# Fitting a nanobody to a histidine phosphatase family protein

The starting design is a nanobody that lies across a helix, the loop that follows it and a neighbouring strand of its target, a histidine phosphatase family protein from Chloroflexota. Every structure and binding outcome here is computed, and none has been measured.

Target sequence: MLKVKIKKDIFEHMLEELYLIRHAAPDRSIKTPYNIHPGPPLTSDGRQEALQTAVWLQDRGIEHLFASPFERTRETADIIVDWLAMPFTYINTLREGAPGETMDQIRARMAGLFAQLDNGLLRRVVLISHGAPIRALLQHTTQDRIDLSTHNYDSGNNTPTSGVWHGIRDVTSWSWELAFHPVRELV

Starting nanobody: EVQLVESGGGVVQPGGSLRLSCAASGFTLDDGFVYWYRQAAGIERELIASILIGNFPAYVDSVKGRFTISRDNSENTMYLQMNSLRAEDTGLYYCATLLLDGGTSTKVWGQGTLVTVSS

Structure prediction before any mutation:
């Protein structure tokens, strides 16, 4: 009896699931730097991608969404949040790799974010970010064991636009799957 | 020296309020991680409130709506406002934070402050 009451009053305060989402397709015709805030906005095709991702995210028990403040991630987040009607927060930690920022530096900030979430009260969280930060987190949580060699999208990104990596905590590590990749009709 | 020091614990009647403070020294809280834990007699220490990056607070159900976590970065201090206190809120209260160093993290704890809710 005491064990059951203690367990019921004690909330799990570590992360169980992560959904890592790359922004949807940006407007590549706009000549703003990708790696300096705000960056380009989405295309109309990108907005359709984000809606597919929003529909896929339904009913998964997601408690909070964090997003990069870049325009392309902001617009992606807006579509998803509007569909799911859920709370979200912009955080700089999820931003694109800055000019001169190394992969080790990106990994350090993403590892810090992971530690913060894992020591908190949220169990299922969405992170909307960019290719390099997502790659860094996939590598960090798997101690560099994840095999990304079969994942190559739009000029070498390991995540397709509006694609979803779904991570689940295993006993000793994290298991990742590219669980959703928006599709378009080809003509 | 990195240190967290709690204060504001004491004896209070059911329905009463207390405000706990946690002063940080030897490091800066910044936009970092703010946590309050509670330990009742015979039970393991459990997280009850946190501020996530971006100043989003989260609470366990047993304190939600009664407790408010906050921080004041200019005073390098975090707070827990406790209202509508109940006997089951009795216990040691600890503040904590994470220090981040190149992809590793270390949790820093205060020594605890006792809260007793009794009539």
């Amino acid at each position: 009896m005491l064990k059951v009451k203690i367990k019921k009053d004690i909330f799990e305060h570590m992360l169980e699931e992560l959904y890592l989402i790359r922004h949807a397709a940006p407007d590549r015709s706009i000549k703003t730097p990708y790696n300096i805030h705000p960056g380009p906005p989405l295309t109309s095709d990108g907005r359709q991608e984000a809606l597919q991702t929003a529909v896929w995210l339904q009913d998964r028990g997601i408690e909070h969404l964090f997003a990069s403040p870049f325009e392309r991630t902001r617009e992606t987040a807006d579509i998803i949040v509007d569909w799911l009607a859920m709370p979200f927060t912009y955080i700089n930690t999820l931003r694109e790799g800055a000019p001169g920022e190394t992969m080790d530096q990106i990994r350090a900030r993403m590892a810090g974010l992971f530690a913060q979430l894992d020591n908190g009260l949220l169990r299922r969280v969405v992170l909307i970010s960019h290719g390099a930060p997502i790659r860094a987190l996939l590598q960090h949580t798997t101690q560099d064991r994840i095999d990304l060699s079969t994942h190559n999208y739009d000029s070498g990104n390991n995540t397709p636009t509006s694609g979803v990596w779904h991570g689940i905590r295993d006993v000793t590590s994290w298991s990742w799957e590219l669980a959703f990749h928006p599709v378009r009709e080809l003509v | 020296e990195v240190q967290l020091v709690e204060s504001g614990g004491g004896v209070v009647q059911p329905g009463g309020s207390l405000r706990l403070s946690c002063a940080a020294s030897g490091f800066t809280l910044d936009d970092g991680f703010v946590y309050w834990y509670r330990q009742a007699a015979g039970i393991e220490r459990e997280l009850i409130a946190s501020i996530l990056i971006g100043n989003f607070p989260a609470y366990v159900d047993s304190v939600k709506g009664r407790f408010t976590i906050s921080r004041d970065n200019s005073e390098n201090t975090m707070y827990l406002q406790m209202n509508s206190l109940r006997a089951e809120d009795t216990g040691l209260y600890y503040c904590a934070t994470l220090l981040l160093d190149g992809g590793t993290s270390t949790k820093v704890w205060g020594q605890g402050t006792l809260v007793t809710v009794s009539s």

Residues are numbered sequentially along each chain, without an antibody numbering scheme.

All three of the nanobody's binding loops, or CDRs, take part. In CDR1, Phe33 rests against target Gln116 in the helix, and Tyr35 hydrogen-bonds to that residue's backbone. In CDR3, Leu98 and Leu100 lie along the helix, while Lys107 hydrogen-bonds to target Asn119. CDR2 reaches target His64 and Phe66 in the strand, as well as target Ile91. The binder's Leu47, Ala58 and Val60 gather around target Leu121 in the loop.

Each round changes the baseline, the best design so far, and is judged against it.

## CDR2 beside the target loop

Problem: In round 1, what does p.Ser50Trp do in CDR2?

Solution: Predicted binding is far weaker, so the baseline stays. Binder Ser50 only grazes target Leu121, and with tryptophan there the nanobody cannot be placed reliably. The large double ring may be hard to accommodate beside the target loop.

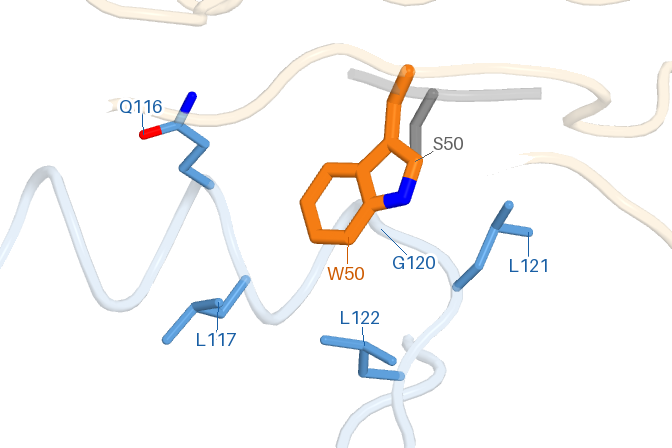
Close-up of p.Ser50Trp near target Gln116, Gly120 and Leu121, with the old side chain gray, the new one orange and target residues blue. Only one of the repeated predictions is pictured each time, with dashes for its possible hydrogen bonds; the text follows the consensus of the predictions, so the two can differ.

Problem: Round 2 tries p.Tyr59Leu, further along CDR2. Does trading a ring for a branched side chain matter?

Solution: Predicted binding is about the same, and the change is not kept. Either side chain makes only glancing contact with target Leu121, which suggests that this position contributes little. The pose shifts and binder Ile53 stops packing against target Gln116, at no clear cost.

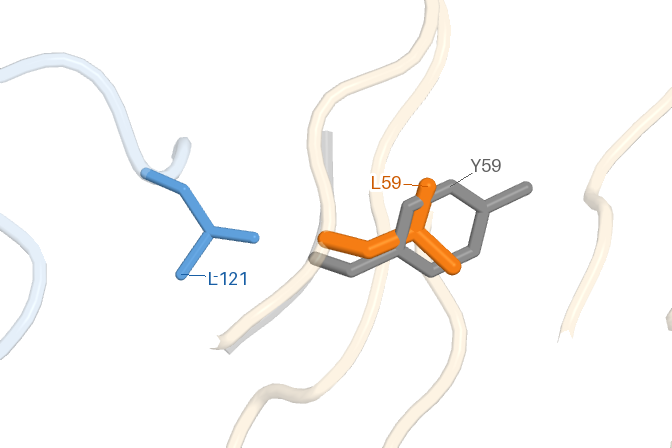
The p.Tyr59Leu change beside target Leu121.

## The helix and the neighbouring strand

Problem: How does round 3 fare with p.Ile51Asp/p.Leu98Tyr, in CDR2 and CDR3?

Solution: The pair is predicted to impair binding and is dropped. Binder Leu98 covers target Ala115, Gln116 and Asn119; tyrosine loses the first and adds a hydrogen bond to the last. The pose moves, bringing CDR2 onto target Pro87 and Thr89, but target Asn119 loses its packing with binder Tyr35 and its hydrogen bond with binder Lys107. Position 51 has no consistent target contact in either form, although a charge there could disturb the nanobody's own packing. Either change could be responsible.

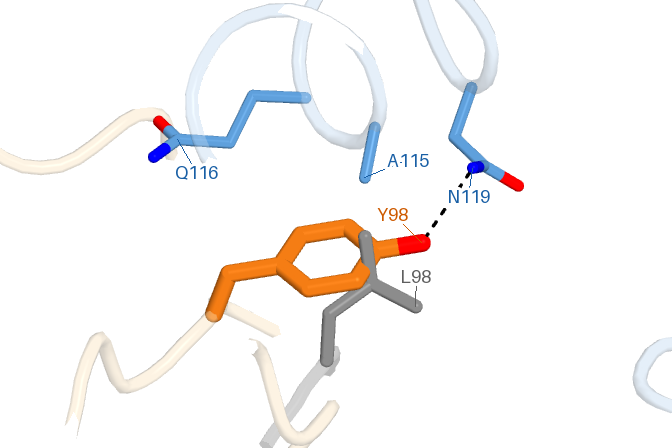
The p.Leu98Tyr change with target Ala115, Gln116 and Asn119.

Problem: Round 4 brings p.Gly32Ser/p.Ile53Val to CDR1 and CDR2. What follows?

Solution: Predicted binding is essentially unchanged, and so the baseline stands. Position 32 skims target Gln116 as either glycine or serine. Valine at 53 keeps isoleucine's contact with target Ile91 but gives up its packing and backbone hydrogen bond with target Gln116, so those interactions seem dispensable here.

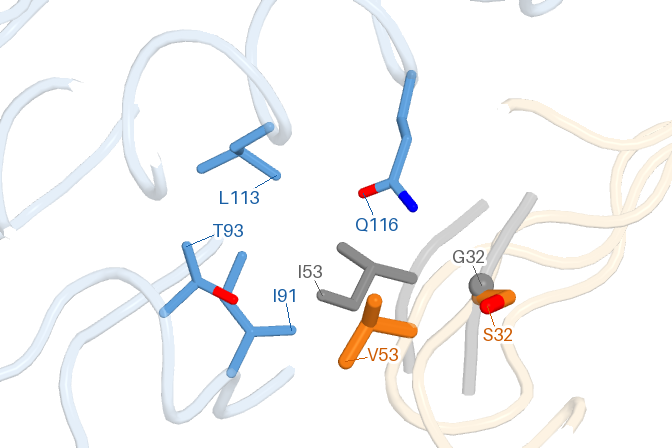
The p.Gly32Ser/p.Ile53Val changes near target Ile91, Leu113 and Gln116.

Problem: What about round 5's p.Val34Met/p.Phe56Val, in the same two loops?

Solution: Predicted binding is stronger, and both changes enter the baseline. Binder Phe56 leans on target His64, while the smaller valine meets both His64 and Thr89. Elsewhere, the binder's framework residue Glu44 gains contact with target Lys8. Position 34 has no lasting target contact before or after, so any effect it has is probably indirect. A compact residue at 56 may sit better against the strand, but the round cannot separate the two changes.

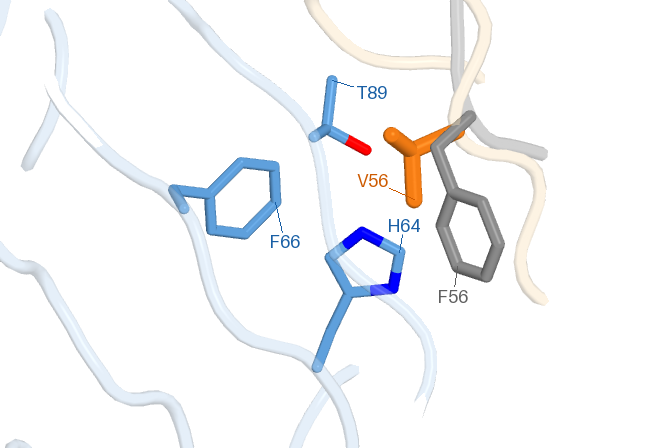
The p.Phe56Val change with target His64, Phe66 and Thr89.

## The start of CDR2

Problem: Round 6 puts a positive charge into CDR2 with p.Ser50Lys. How does the design respond?

Solution: This is predicted to impair binding severely, and serine stays. Binder Ser50 lightly brushes target Gly120 and Leu121, whereas the lysine variant yields no trustworthy pose. A long, charged side chain plausibly suits this spot poorly, since neither target residue offers an opposite charge.

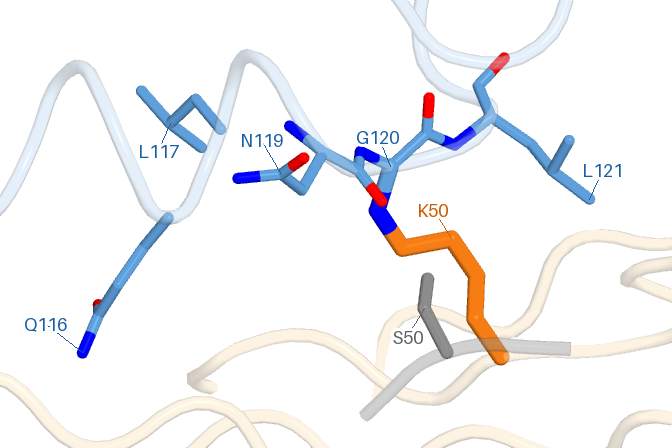
The p.Ser50Lys change near target Asn119, Gly120 and Leu121.

Problem: In round 7, p.Leu52Ser makes a hydrophobic CDR2 residue small and polar. Which way does it go?

Solution: The change is predicted to improve binding and is carried forward. In the baseline entering this round, binder Leu52 has only a faint contact with target Leu117. Serine settles against target Phe66, and the binder's framework residue Tyr37 gains a hydrogen bond to target Asn119. Removing bulk that was doing little may let the surrounding surfaces fit more closely.

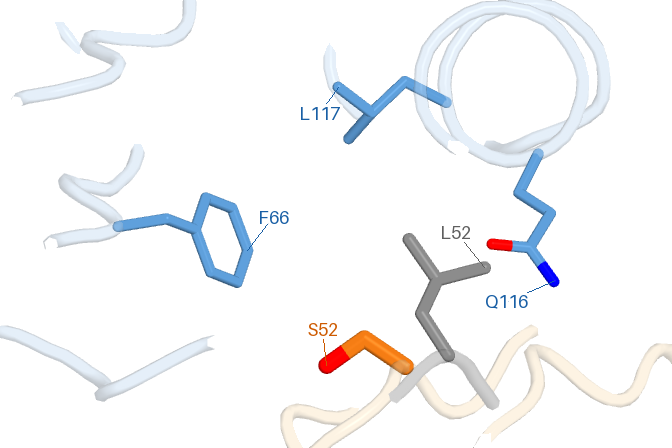
The p.Leu52Ser change with target Phe66, Gln116 and Leu117.

Problem: What does p.Ile53Val do on its own, in round 8?

Solution: Predicted binding holds about level, and isoleucine is retained. Binder Ile53 presses on target Ile91, while valine, one carbon smaller, only skims target Phe66, Thr89 and Ile91. As in round 4, the position appears to tolerate a small trim.

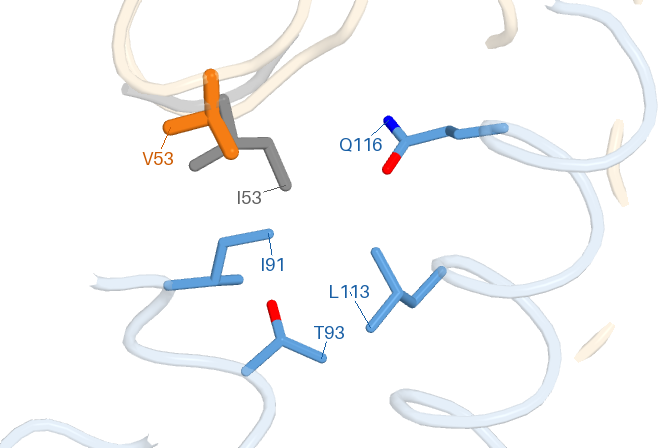
The p.Ile53Val change near target Ile91, Thr93 and Gln116.

## CDR1 and CDR3 along the helix

Problem: Round 9 removes a ring from CDR1 and adds one to CDR2 with p.Phe33Gln/p.Val56Tyr. What is the result?

Solution: Predicted binding is much weaker, and neither change is kept. In the baseline, binder Phe33 lies against target Gln116 and Leu117, and binder Val56 against target His64 and Phe66. The variant has no dependable pose to inspect. Lost hydrophobic packing at 33 and crowding at 56 are both possible causes.

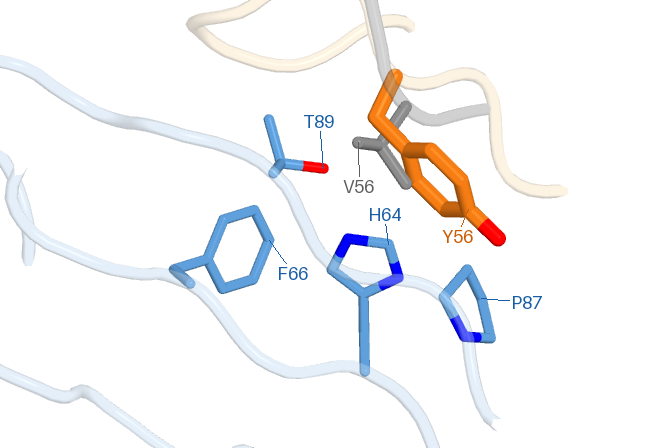
The p.Val56Tyr change with target His64, Phe66, Pro87 and Thr89.

Problem: How does CDR3 take p.Leu98Arg in round 10?

Solution: Arginine is predicted to impair binding greatly, so leucine remains. Binder Leu98 fits against target Ala115, Gln116 and Asn119, and after the change no convincing placement emerges. Together with the tyrosine in round 3, this hints that a compact nonpolar shape matters more here than the ability to form hydrogen bonds.

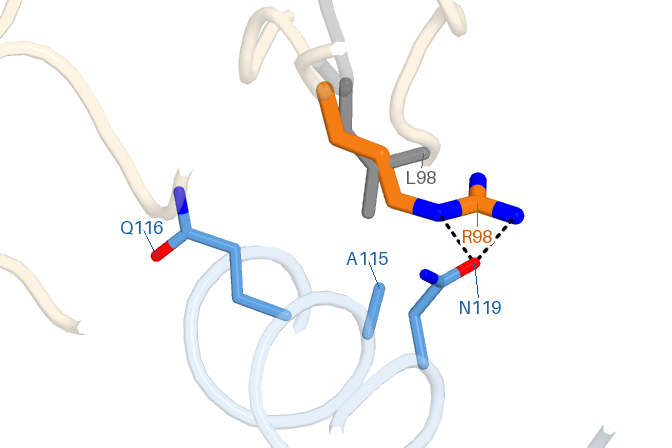
The p.Leu98Arg change beside target Ala115, Gln116 and Asn119.

Problem: Round 11 adds a hydroxyl in CDR1 and a carbon in CDR2 with p.Phe33Tyr/p.Val56Leu. What happens?

Solution: Predicted binding is far weaker, and the pair is discarded. Tyrosine at 33 keeps phenylalanine's contacts with target Gln116 and Leu117. Leucine at 56 holds on to target His64 but loses Phe66, and the hydrogen bond from binder Tyr37 to target Asn119 disappears. These losses may contribute, but they neither fully explain so large a drop nor show which change causes it.

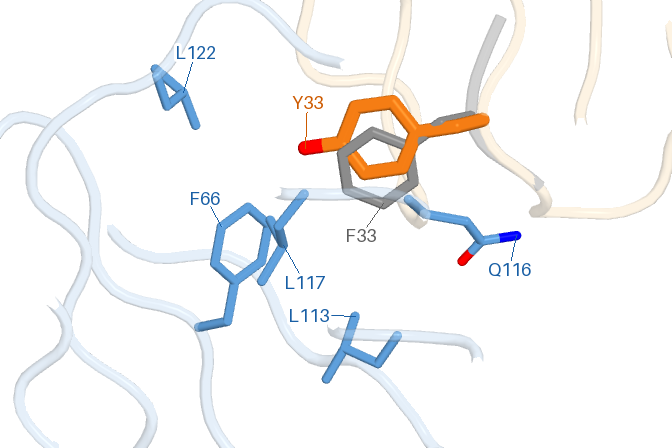
The p.Phe33Tyr change among target Phe66, Gln116, Leu117 and Leu122.

Problem: In round 12, p.Phe33Leu keeps this CDR1 position hydrophobic but removes its ring. How does it compare?

Solution: Leucine is predicted to impair binding, and the baseline is unchanged. It touches target Gln116 and Asn119, leaving phenylalanine's partner Leu117 behind. As the pose shifts, the backbones of binder Asp31 and Ile53 gain hydrogen bonds to target Gln116, and binder Tyr35 switches its bond from the backbone of target Gln116 to that of Asn119. Binder Tyr37 loses its bond to target Asn119, and binder Leu47 leaves target Gly120. The new bonds apparently do not make up for the fit that phenylalanine supports.

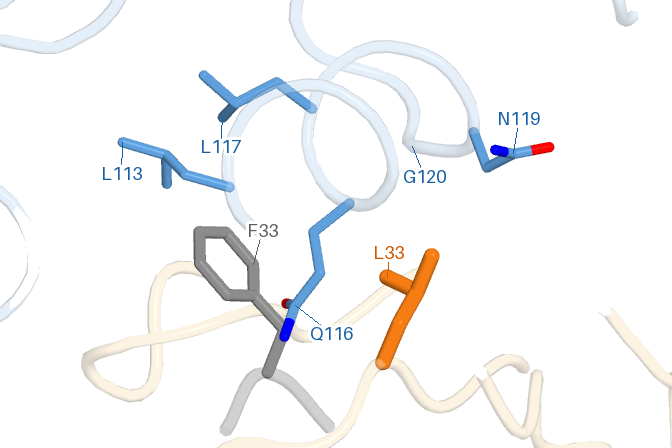
The p.Phe33Leu change near target Gln116, Leu117 and Asn119.

Problem: What comes of combining p.Phe33Tyr/p.Ser50Trp, in CDR1 and CDR2, for round 13?

Solution: Predicted binding is much weaker, so both are set aside. The baseline has binder Phe33 on target Gln116 and Leu117, with binder Ser50 just reaching the target loop; the variant cannot be positioned with confidence. Tryptophan alone has that effect in round 1, so it may be sufficient here, and tyrosine's share is unknown.

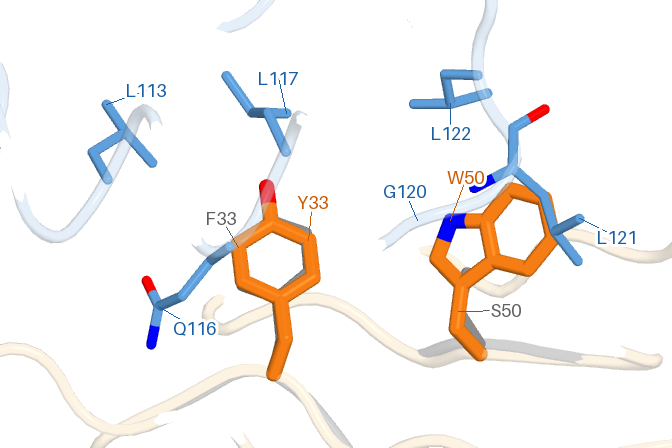
The p.Phe33Tyr/p.Ser50Trp variant laid onto the baseline's pose, with target Gln116, Leu117, Gly120 and Leu121.

## Around the target loop and helix

Problem: Round 14 lengthens a CDR2 side chain and gives it a charge with p.Ala58Arg. What is the effect?

Solution: The change is predicted to impair binding and is left out. Like alanine, arginine contacts target Leu121 and Leu122, and it adds a hydrogen bond to the backbone of target Glu63. The contacts alone do not explain the outcome. One possibility is that holding a charge beside two leucines costs more than the bond returns.

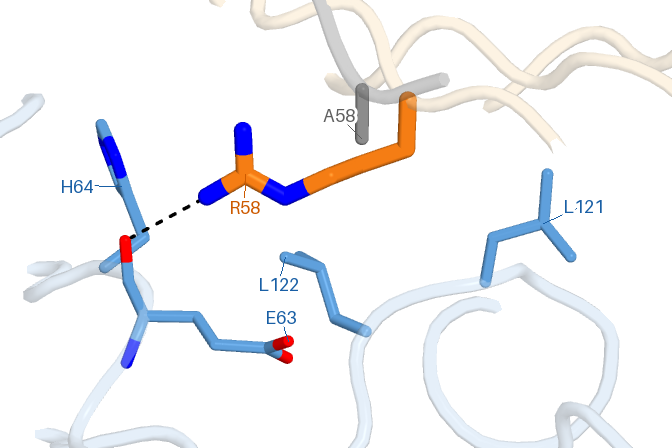
The p.Ala58Arg change with target Glu63, His64, Leu121 and Leu122.

Problem: How does p.Ser50Phe/p.Leu100Asn, in CDR2 and CDR3, fare in round 15?

Solution: Predicted binding is weaker, and the pair is not adopted. Where binder Ser50 only brushes the loop, phenylalanine sits against target Gly120, Leu121 and Leu122, so a ring can be accommodated. Binder Leu100 contacts target Gly112 and Gln116; asparagine keeps the former, loses the latter and hydrogen-bonds to the backbone of target Ala108. The cost could come from strain at 50, lost nonpolar packing at 100, or both.

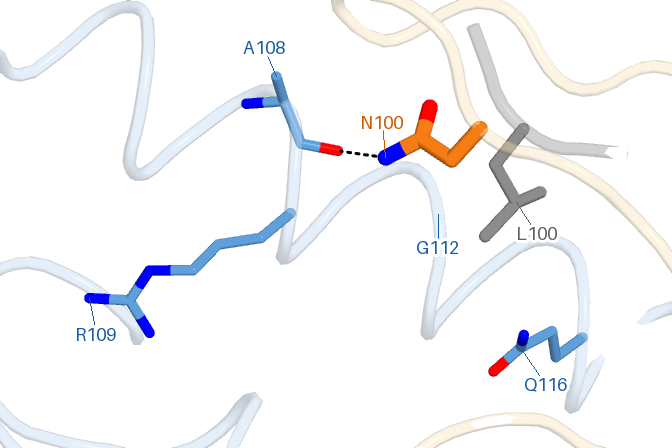
The p.Leu100Asn change near target Ala108, Gly112 and Gln116.

## The whole interface

The best design is the baseline from round 7, carrying p.Val34Met/p.Leu52Ser/p.Phe56Val. Its predicted binding is far stronger than the starting design's, and its interface is modelled with moderate confidence.

Final nanobody: EVQLVESGGGVVQPGGSLRLSCAASGFTLDDGFMYWYRQAAGIERELIASISIGNVPAYVDSVKGRFTISRDNSENTMYLQMNSLRAEDTGLYYCATLLLDGGTSTKVWGQGTLVTVSS

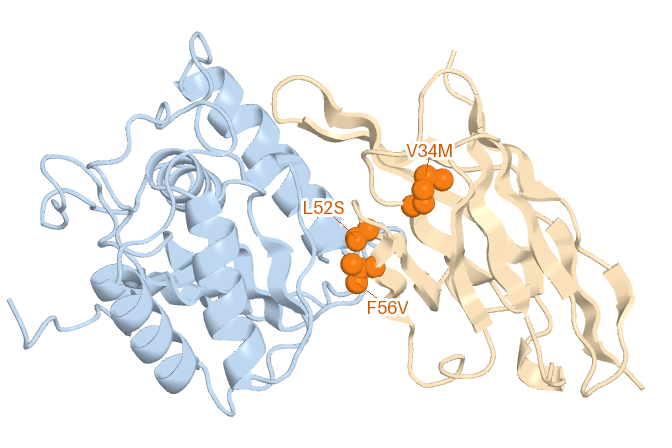
The whole final complex, with the target pale blue, the binder pale orange and the side chains that differ from the start as orange spheres.

Along the target helix, the predictions favor hydrophobic side chains of particular shapes: binder Phe33 against target Gln116 and Leu117, and binder Leu98 against target Ala115, Gln116 and Asn119. Binder Leu100 extends this patch, though it is never tested alone. Hydrogen bonds accompany the packing, from binder Tyr35 to the backbone of target Gln116 and from binder Tyr37 and Lys107 to target Asn119. The binder's nonpolar Leu47, Ala58 and Val60 cover target Leu121.

Across CDR2, the predictions favor small side chains: serine at 50 and 52, alanine at 58 and valine at 56, whose gain comes jointly with Met34. Position 53 accepts isoleucine or valine. They disfavor long, positively charged residues at binder positions 50, 58 and 98, tryptophan at 50 and leucine at 33. Paired changes also suggest caution with polar groups at 33 and extra bulk at 56. Several variants gain a hydrogen bond and still have weaker predicted binding, so on this surface the models appear to favor a close, uncrowded fit over an added polar contact.